Biochemist: The target is the ATP-dependent Clp protease adaptor ClpS from a Bacteroidota bacterium: MNEESGKKELSRQEKGNDDRGWSLILHNDDHHTFDFVIGSLMEVLDHSAEQAEQCAFIAHTKGKCLVKKGHRDALLHQQGELARKGLVVSMKS
The starting antibody Fv, numbered sequentially along each chain, is: VH: EVQLQQSGAELVRAGSSVKMSCKASGYTITSYGMNWVKQRPGQGLEWIGYIDLHKDEIKYNEKFKGKTTLTVDKSSSTAYMQLRSLTSEDSAVYFCARVRGYLPFLGMGYWGQGTTLTVSS VL: DIQMTQTTSSLSASLGDRVTISCRASQDIDGFLNWYQQKPDGTVSLLIYYASLLHSGVPSRFSGSGSGTDYSLTISNLEQEDIATYFCQQSRNYPWTFGGGTKLEIK

Modelled complex:
Amino acid sequence: MNEESGKKELSRQEKGNDDRGWSLILHNDDHHTFDFVIGSLMEVLDHSAEQAEQCAFIAHTKGKCLVKKGHRDALLHQQGELARKGLVVSMKS
Amino acid sequence: EVQLQQSGAELVRAGSSVKMSCKASGYTITSYGMNWVKQRPGQGLEWIGYIDLHKDEIKYNEKFKGKTTLTVDKSSSTAYMQLRSLTSEDSAVYFCARVRGYLPFLGMGYWGQGTTLTVSS
Amino acid sequence: DIQMTQTTSSLSASLGDRVTISCRASQDIDGFLNWYQQKPDGTVSLLIYYASLLHSGVPSRFSGSGSGTDYSLTISNLEQEDIATYFCQQSRNYPWTFGGGTKLEIK
């Protein structure tokens, strides 16, 4: 039996970190090409090309897009990487 | 004007293969993805897959993987769909349909007139 | 696979009427919903993409709305040429899937 079964049991919620409830939000900007945004999402968030294209399209048309849900600390790291590329990203619980 | 002209009706024997065509005009065929859609008599529409030479990508509905091959010939501006190992379940009208724009999920904007396939035993 | 349901398979209306056709997805499709018209001669055309955007050349009497799992197509001021079957189609996830269609007749 590999470690994957044990990891499911270790993913219980901890006090002060409601990790599964966090969302990373990409905001539209006028600076970056569609292709740059798509490439950034694929590189940083490990999106498929289709996921990245759909997210970029939603951000463009609706002003913002939920691009990932997950653990707070992981999303904070990814937010930082996307911000360093010049993208406007926020987090929401 | 974008136009998709499909090949004529086909009557083929079960167990054989057929290759139908979709000739594109009014645009460069390699610049936009081409979908294929099946419609059995009295039934709805079923997406077979698409081919996009701009993205160098072919996607199939899992239901049609192994049954179909999608190709494009740039020099004749023609998309092709080959169906193999034909059965009566393959009797249907088949449409080619070009994506509306570069993003494939924003609709199939231009449709051929359909090719009727009848598979005989 | 995402299942698309058009509960109403057939609909009758009078010229000039306003008609609404419903479409439901088995899961949230985030507005990635397209509408097609199939005329009696078999000709298929795109009407609406991304839930509410009008395809080039489509009359403004057609409109789309909805979000999440529930979407609709509205035809205002019904005309004779609107006799057709209307299909919704989700493009959120592969494989793309269509609703069963709603046949519109003019009485």

Structural biologist: Every structure and outcome here is a computed prediction, not a measurement.

Biochemist: The first trial puts arginine in place of light Trp96, which has no steady target contact. Does that undermine what the starting design does well?

Structural biologist: No, predicted binding improves, making this the current lead. Arg96 forms a salt bridge with target Glu50, probably supplying a countercharge that tryptophan cannot.

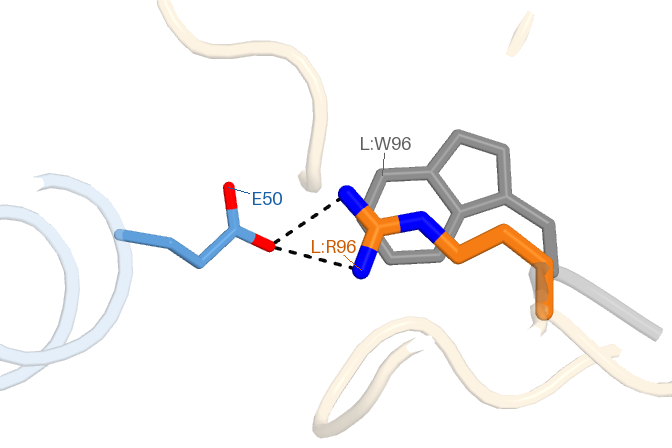
Arginine in place of light Trp96 beside target Glu50, with old side chains gray, new ones orange and target residues blue. Throughout, dashed lines are the polar contacts of just the one model drawn; the discussion ignores those that don't recur across predictions.

Biochemist: Next come aspartate for heavy Phe105, tyrosine for heavy Leu106 and asparagine for light Phe32. All three originals pack against target Phe57; Phe105 also meets Glu50, Glu53 and Gln54, and Phe32 meets Gln54 and Ile58. What happens to affinity?

Structural biologist: Predicted affinity falls sharply, and no reliable binding arrangement emerges. Removing two rings and bringing negative charge near glutamates could both hurt.

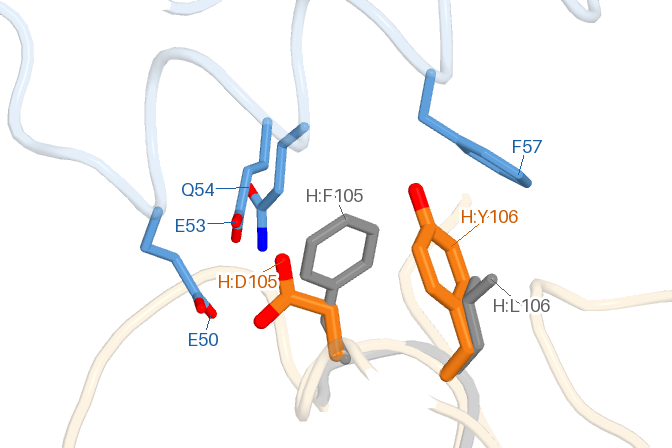
Heavy Asp105 and Tyr106 overlaid on the lead's pose, with target Glu50, Glu53, Gln54 and Phe57.

Biochemist: What's the outcome of tyrosine for heavy Phe105, isoleucine for light Phe32, and phenylalanine for light Tyr94, which rests against target Glu50?

Structural biologist: A large predicted reduction. The antibody sits differently: Tyr105 retains only target Phe57, while Ile32 and Phe94 make no lasting contact. Their individual effects are inseparable here.

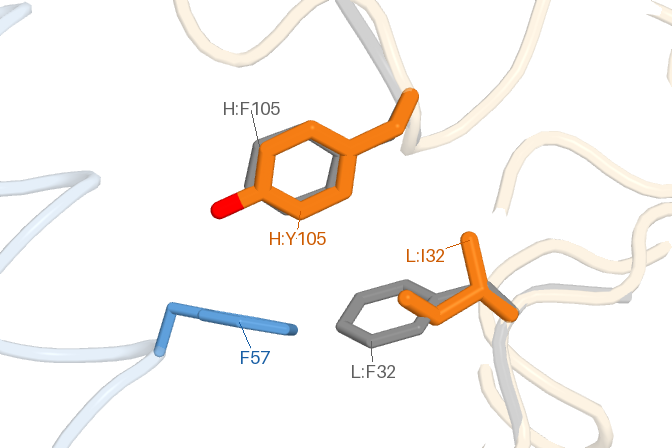
Heavy Tyr105 and light Ile32 with target Phe57, the lead overlaid on the variant's pose.

Biochemist: Heavy Val99 has no steady target contact. Does asparagine there undermine the current lead?

Structural biologist: No, it keeps pace in the predictions, but isn't carried forward. Asn99 doesn't engage the target either, which may explain the tolerance.

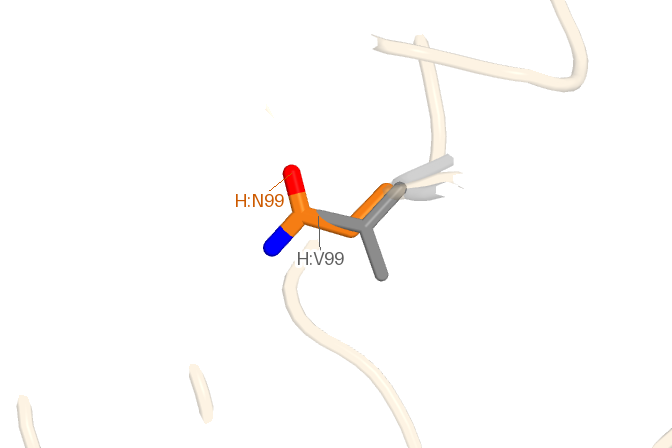
Asparagine in place of heavy Val99, with no target residue close enough to draw.

Biochemist: Now valine replaces heavy Phe105, glutamate replaces light Asp30, which grazes target Ile58, and asparagine replaces light Tyr50, which lies against target Phe57 and Lys62. How does affinity respond?

Structural biologist: Predicted affinity falls. In a changed pose, Val105 only brushes target Phe57, Glu30 has no stable contact, and Asn50 hydrogen-bonds to target His60. That bond apparently cannot offset the lost aromatic packing.

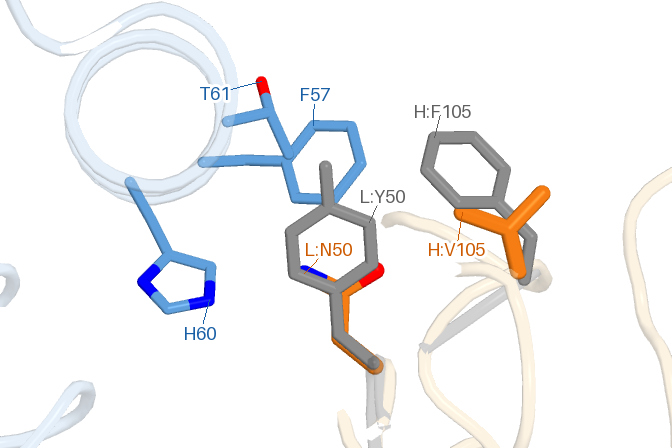
Heavy Val105 and light Asn50 with target Phe57, His60 and Thr61, the lead overlaid on the variant's pose.

Biochemist: In the light chain, what comes of tryptophan for Phe32, leucine for Tyr50, and histidine for Arg92, which hydrogen-bonds to target Gln54 through backbone and side chain?

Structural biologist: A large predicted reduction, with no dependable pose. Tryptophan might crowd the site, or leucine cover too little of it.

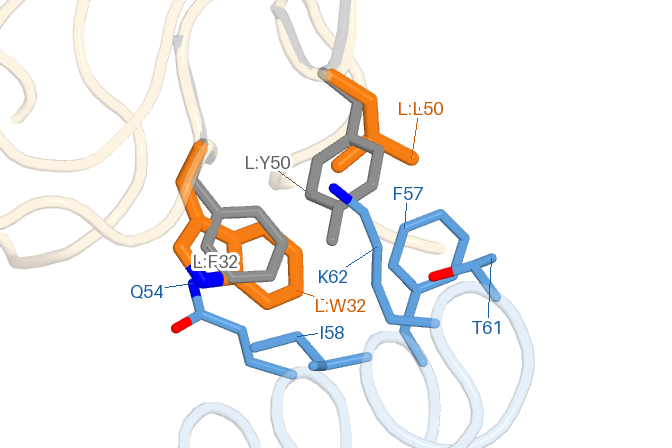
Light Leu50 and Trp32 overlaid on the lead's pose, with target Gln54, Phe57, Ile58, Thr61 and Lys62.

Biochemist: The next trial combines histidine for light Arg92, arginine for heavy Lys55, which salt-bridges target Glu53, and glycine for heavy Tyr102, which skims that glutamate. Does this undermine the current lead?

Structural biologist: No, the prediction improves, and all three carry forward. Arg55 keeps the salt bridge, and His92 the hydrogen bonds to Gln54. Gly102 makes no steady contact, and heavy Leu103 loses target Phe57. These contacts don't explain the gain or single out a substitution.

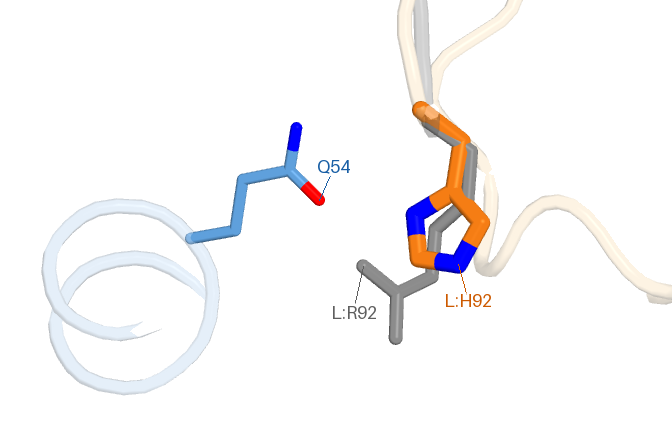
Histidine in place of light Arg92, with target Gln54.

Biochemist: Heavy Phe105 still spans target Glu50, Glu53, Gln54 and Phe57. What happens to affinity with only valine substituted there?

Structural biologist: Predicted affinity drops steeply, and the model cannot place the antibody confidently. Valine is hydrophobic too, but probably too short to cover that stretch of helix.

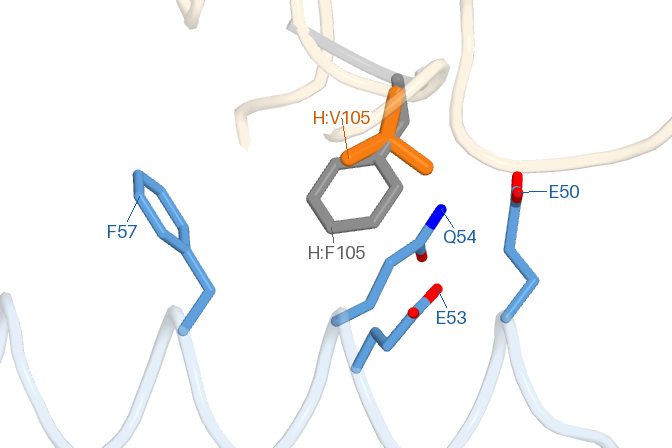
Heavy Val105 overlaid on the lead's pose, with target Glu50, Glu53, Gln54 and Phe57.

Biochemist: What's the outcome of alanine in place of light His92, the hydrogen-bond partner of target Gln54?

Structural biologist: A predicted reduction. The backbone bond survives but the side-chain bond disappears, suggesting that this polar side chain contributes.

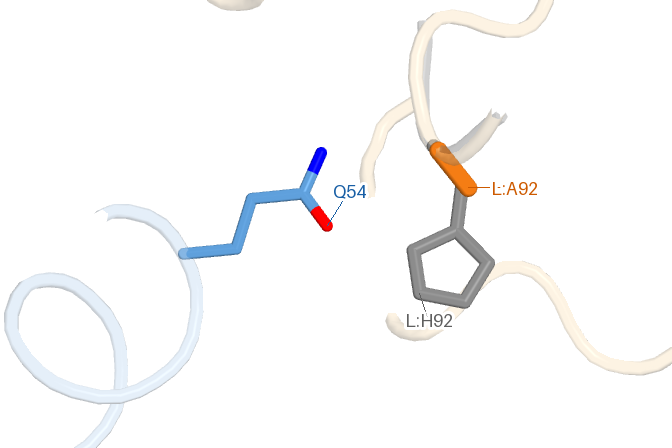
Alanine in place of light His92, with target Gln54.

Biochemist: Heavy Leu106 leans on target Phe57. Does tyrosine there, on its own, undermine the current lead?

Structural biologist: Yes, severely, by prediction. Tyr106 still meets Phe57, but heavy Leu103 loses target Phe34. The larger ring may disturb how the loop sits.

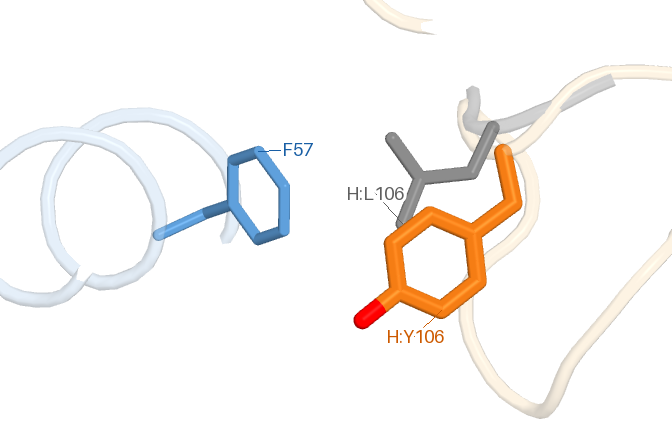
Tyrosine in place of heavy Leu106, with target Phe57.

Biochemist: What happens to affinity with isoleucine for heavy Phe105 and valine for heavy Leu103, which contacts target Phe34 and Glu53?

Structural biologist: Predicted affinity falls a long way, leaving no credible pose. Both replacements are smaller and branch near the backbone, so they may not reach across the same surface.

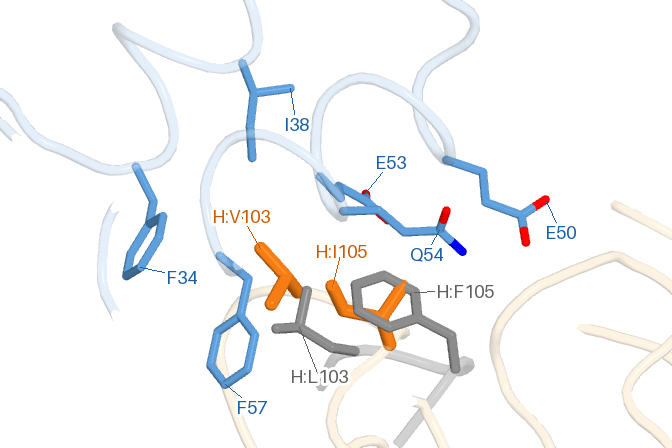
Heavy Ile105 and Val103 with target Phe34, Ile38, Glu50, Glu53, Gln54 and Phe57.

Biochemist: In the light chain, tyrosine replaces Phe32, arginine returns for His92, and tryptophan returns for Arg96, the partner of target Glu50. What's the outcome?

Structural biologist: A large predicted reduction. The pose changes, Tyr32 holds only target Phe57, and neither Arg92 nor Trp96 keeps a steady contact. Losing the salt bridge plausibly contributes, though the added hydroxyl might too.

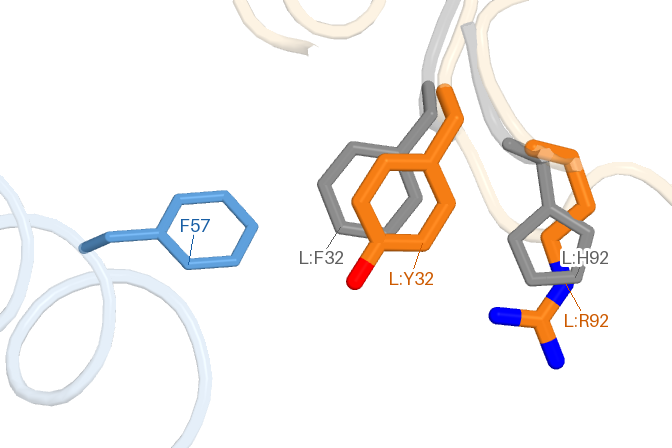
Light Tyr32 and Arg92 with target Phe57, the lead overlaid on the variant's pose.

Biochemist: Now asparagine for heavy Val99, still without a target contact, accompanies leucine for light Asp30, currently against target Ile58. Does the pair undermine the current lead?

Structural biologist: No, predicted binding strengthens, and both are kept. Leu30 packs against Ile58, while Asn99 stays uninvolved. Light Tyr50 gains a hydrogen bond to target Thr61, and light Ser91 loses its backbone bond to target Gln54. Leucine suits a nonpolar neighbor better than aspartate, and Asn99 alone was neutral earlier, so Leu30 is the likelier cause, though it is never tried alone.

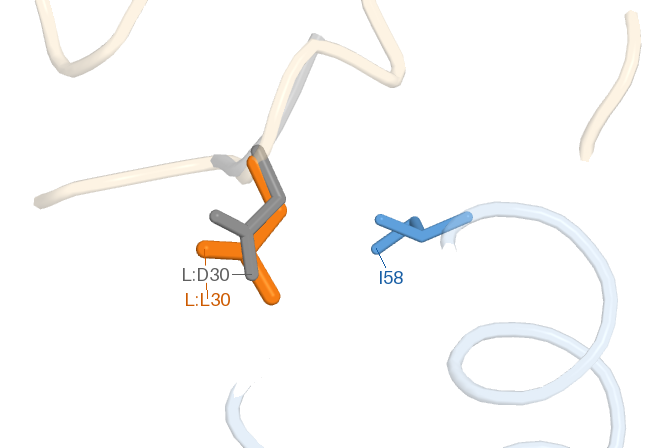
Leucine in place of light Asp30, with target Ile58.

Biochemist: What happens to affinity with valine for heavy Leu103, leucine for light Phe32, and alanine for heavy Pro104, which lightly touches target Glu50 and Glu53?

Structural biologist: Predicted affinity falls sharply. Val103 loses target Phe34 and just grazes Glu53, Ala104 brushes Glu50, and Leu32 keeps Gln54 but loses Phe57 and Ile58. Light Tyr50 picks up Ile58 and light Ser91 regains its bond, apparently too little to replace that packing.

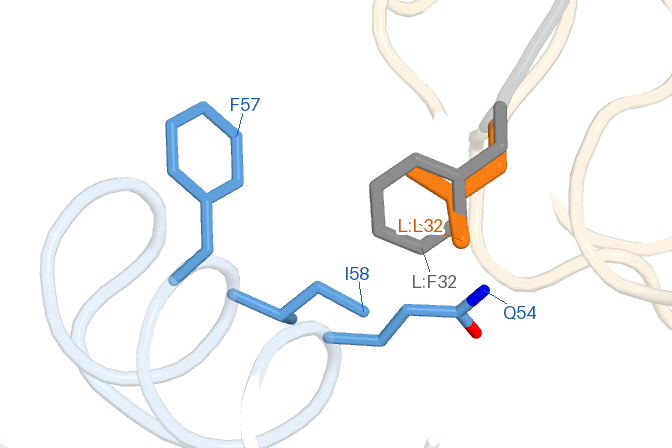
Leucine in place of light Phe32, with target Gln54, Phe57 and Ile58.

Biochemist: And the outcome of serine for heavy Pro104 with tyrosine for heavy Phe105, both beside the target's glutamates?

Structural biologist: A large predicted reduction. Yet Ser104 hydrogen-bonds to target Glu50, Tyr105 keeps the phenylalanine's contacts, and heavy Leu103 trades Glu53 for Phe57. The contacts don't explain it; a looser loop or a poorly accommodated hydroxyl might.

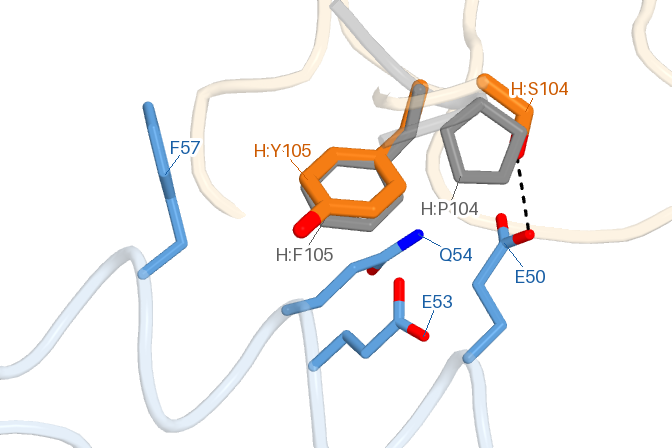
Heavy Tyr105 and Ser104 with target Glu50, Glu53, Gln54 and Phe57.

Biochemist: Does histidine alone in place of heavy Phe105, across that same target helix, undermine the current lead?

Structural biologist: Yes, predicted binding is far weaker, with no trustworthy pose. A smaller, more polar ring seems unable to stand in for phenylalanine.

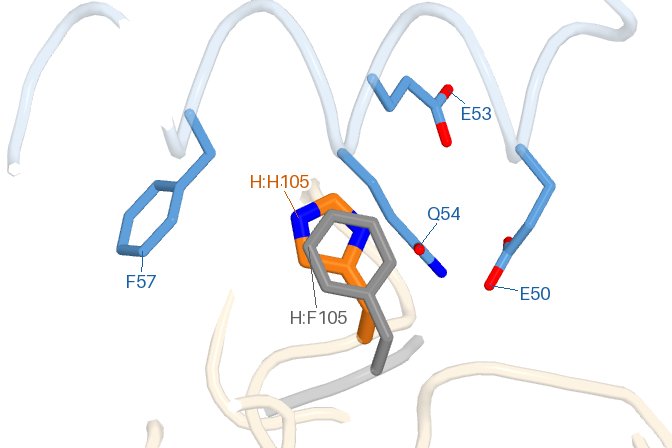
Histidine in place of heavy Phe105, with target Glu50, Glu53, Gln54 and Phe57.

Biochemist: Which design is best overall?

Structural biologist: The one carrying heavy Arg55, Asn99 and Gly102 with light Leu30, His92 and Arg96. Its interface is confidently modelled, and its predicted binding is far better than the starting design's: VH: EVQLQQSGAELVRAGSSVKMSCKASGYTITSYGMNWVKQRPGQGLEWIGYIDLHRDEIKYNEKFKGKTTLTVDKSSSTAYMQLRSLTSEDSAVYFCARNRGGLPFLGMGYWGQGTTLTVSS VL: DIQMTQTTSSLSASLGDRVTISCRASQDILGFLNWYQQKPDGTVSLLIYYASLLHSGVPSRFSGSGSGTDYSLTISNLEQEDIATYFCQQSHNYPRTFGGGTKLEIK

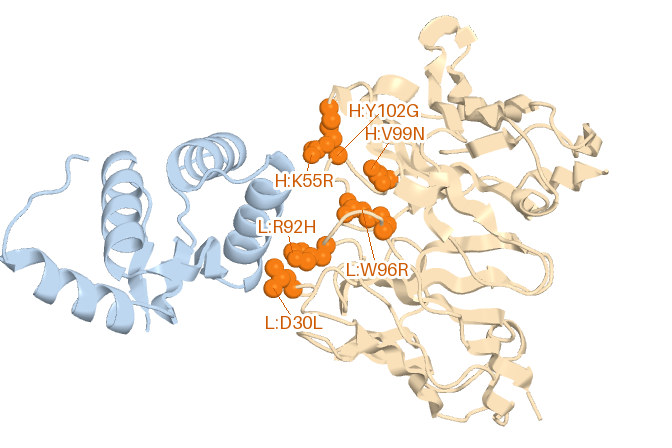
The final complex, with the target pale blue, the binder pale orange and side chains that differ from the start as orange spheres.

Biochemist: So what does this target want from a binder?

Structural biologist: The predictions favor close hydrophobic packing around target Phe57, from heavy Phe105 and Leu106 and light Phe32 and Tyr50. Heavy Phe105 has the clearest support, since every variant replacing it loses ground. Heavy Leu103 extends the packing to target Phe34, and light Leu30 to Ile58.

Around that patch, they favor positive side chains facing the glutamates: light Arg96 for target Glu50 and heavy Arg55 for Glu53. Hydrogen bonds complete the interface, from light His92 to target Gln54, light Tyr94 to Glu50 and light Tyr50 to Thr61.

They disfavor a smaller or more polar residue at heavy 105, tyrosine's bulk at heavy 106, and alanine at light 92. Replacing heavy Leu103 or Pro104, or light Phe32, Tyr50 or Tyr94, also looks risky, though that evidence comes only from combined substitutions.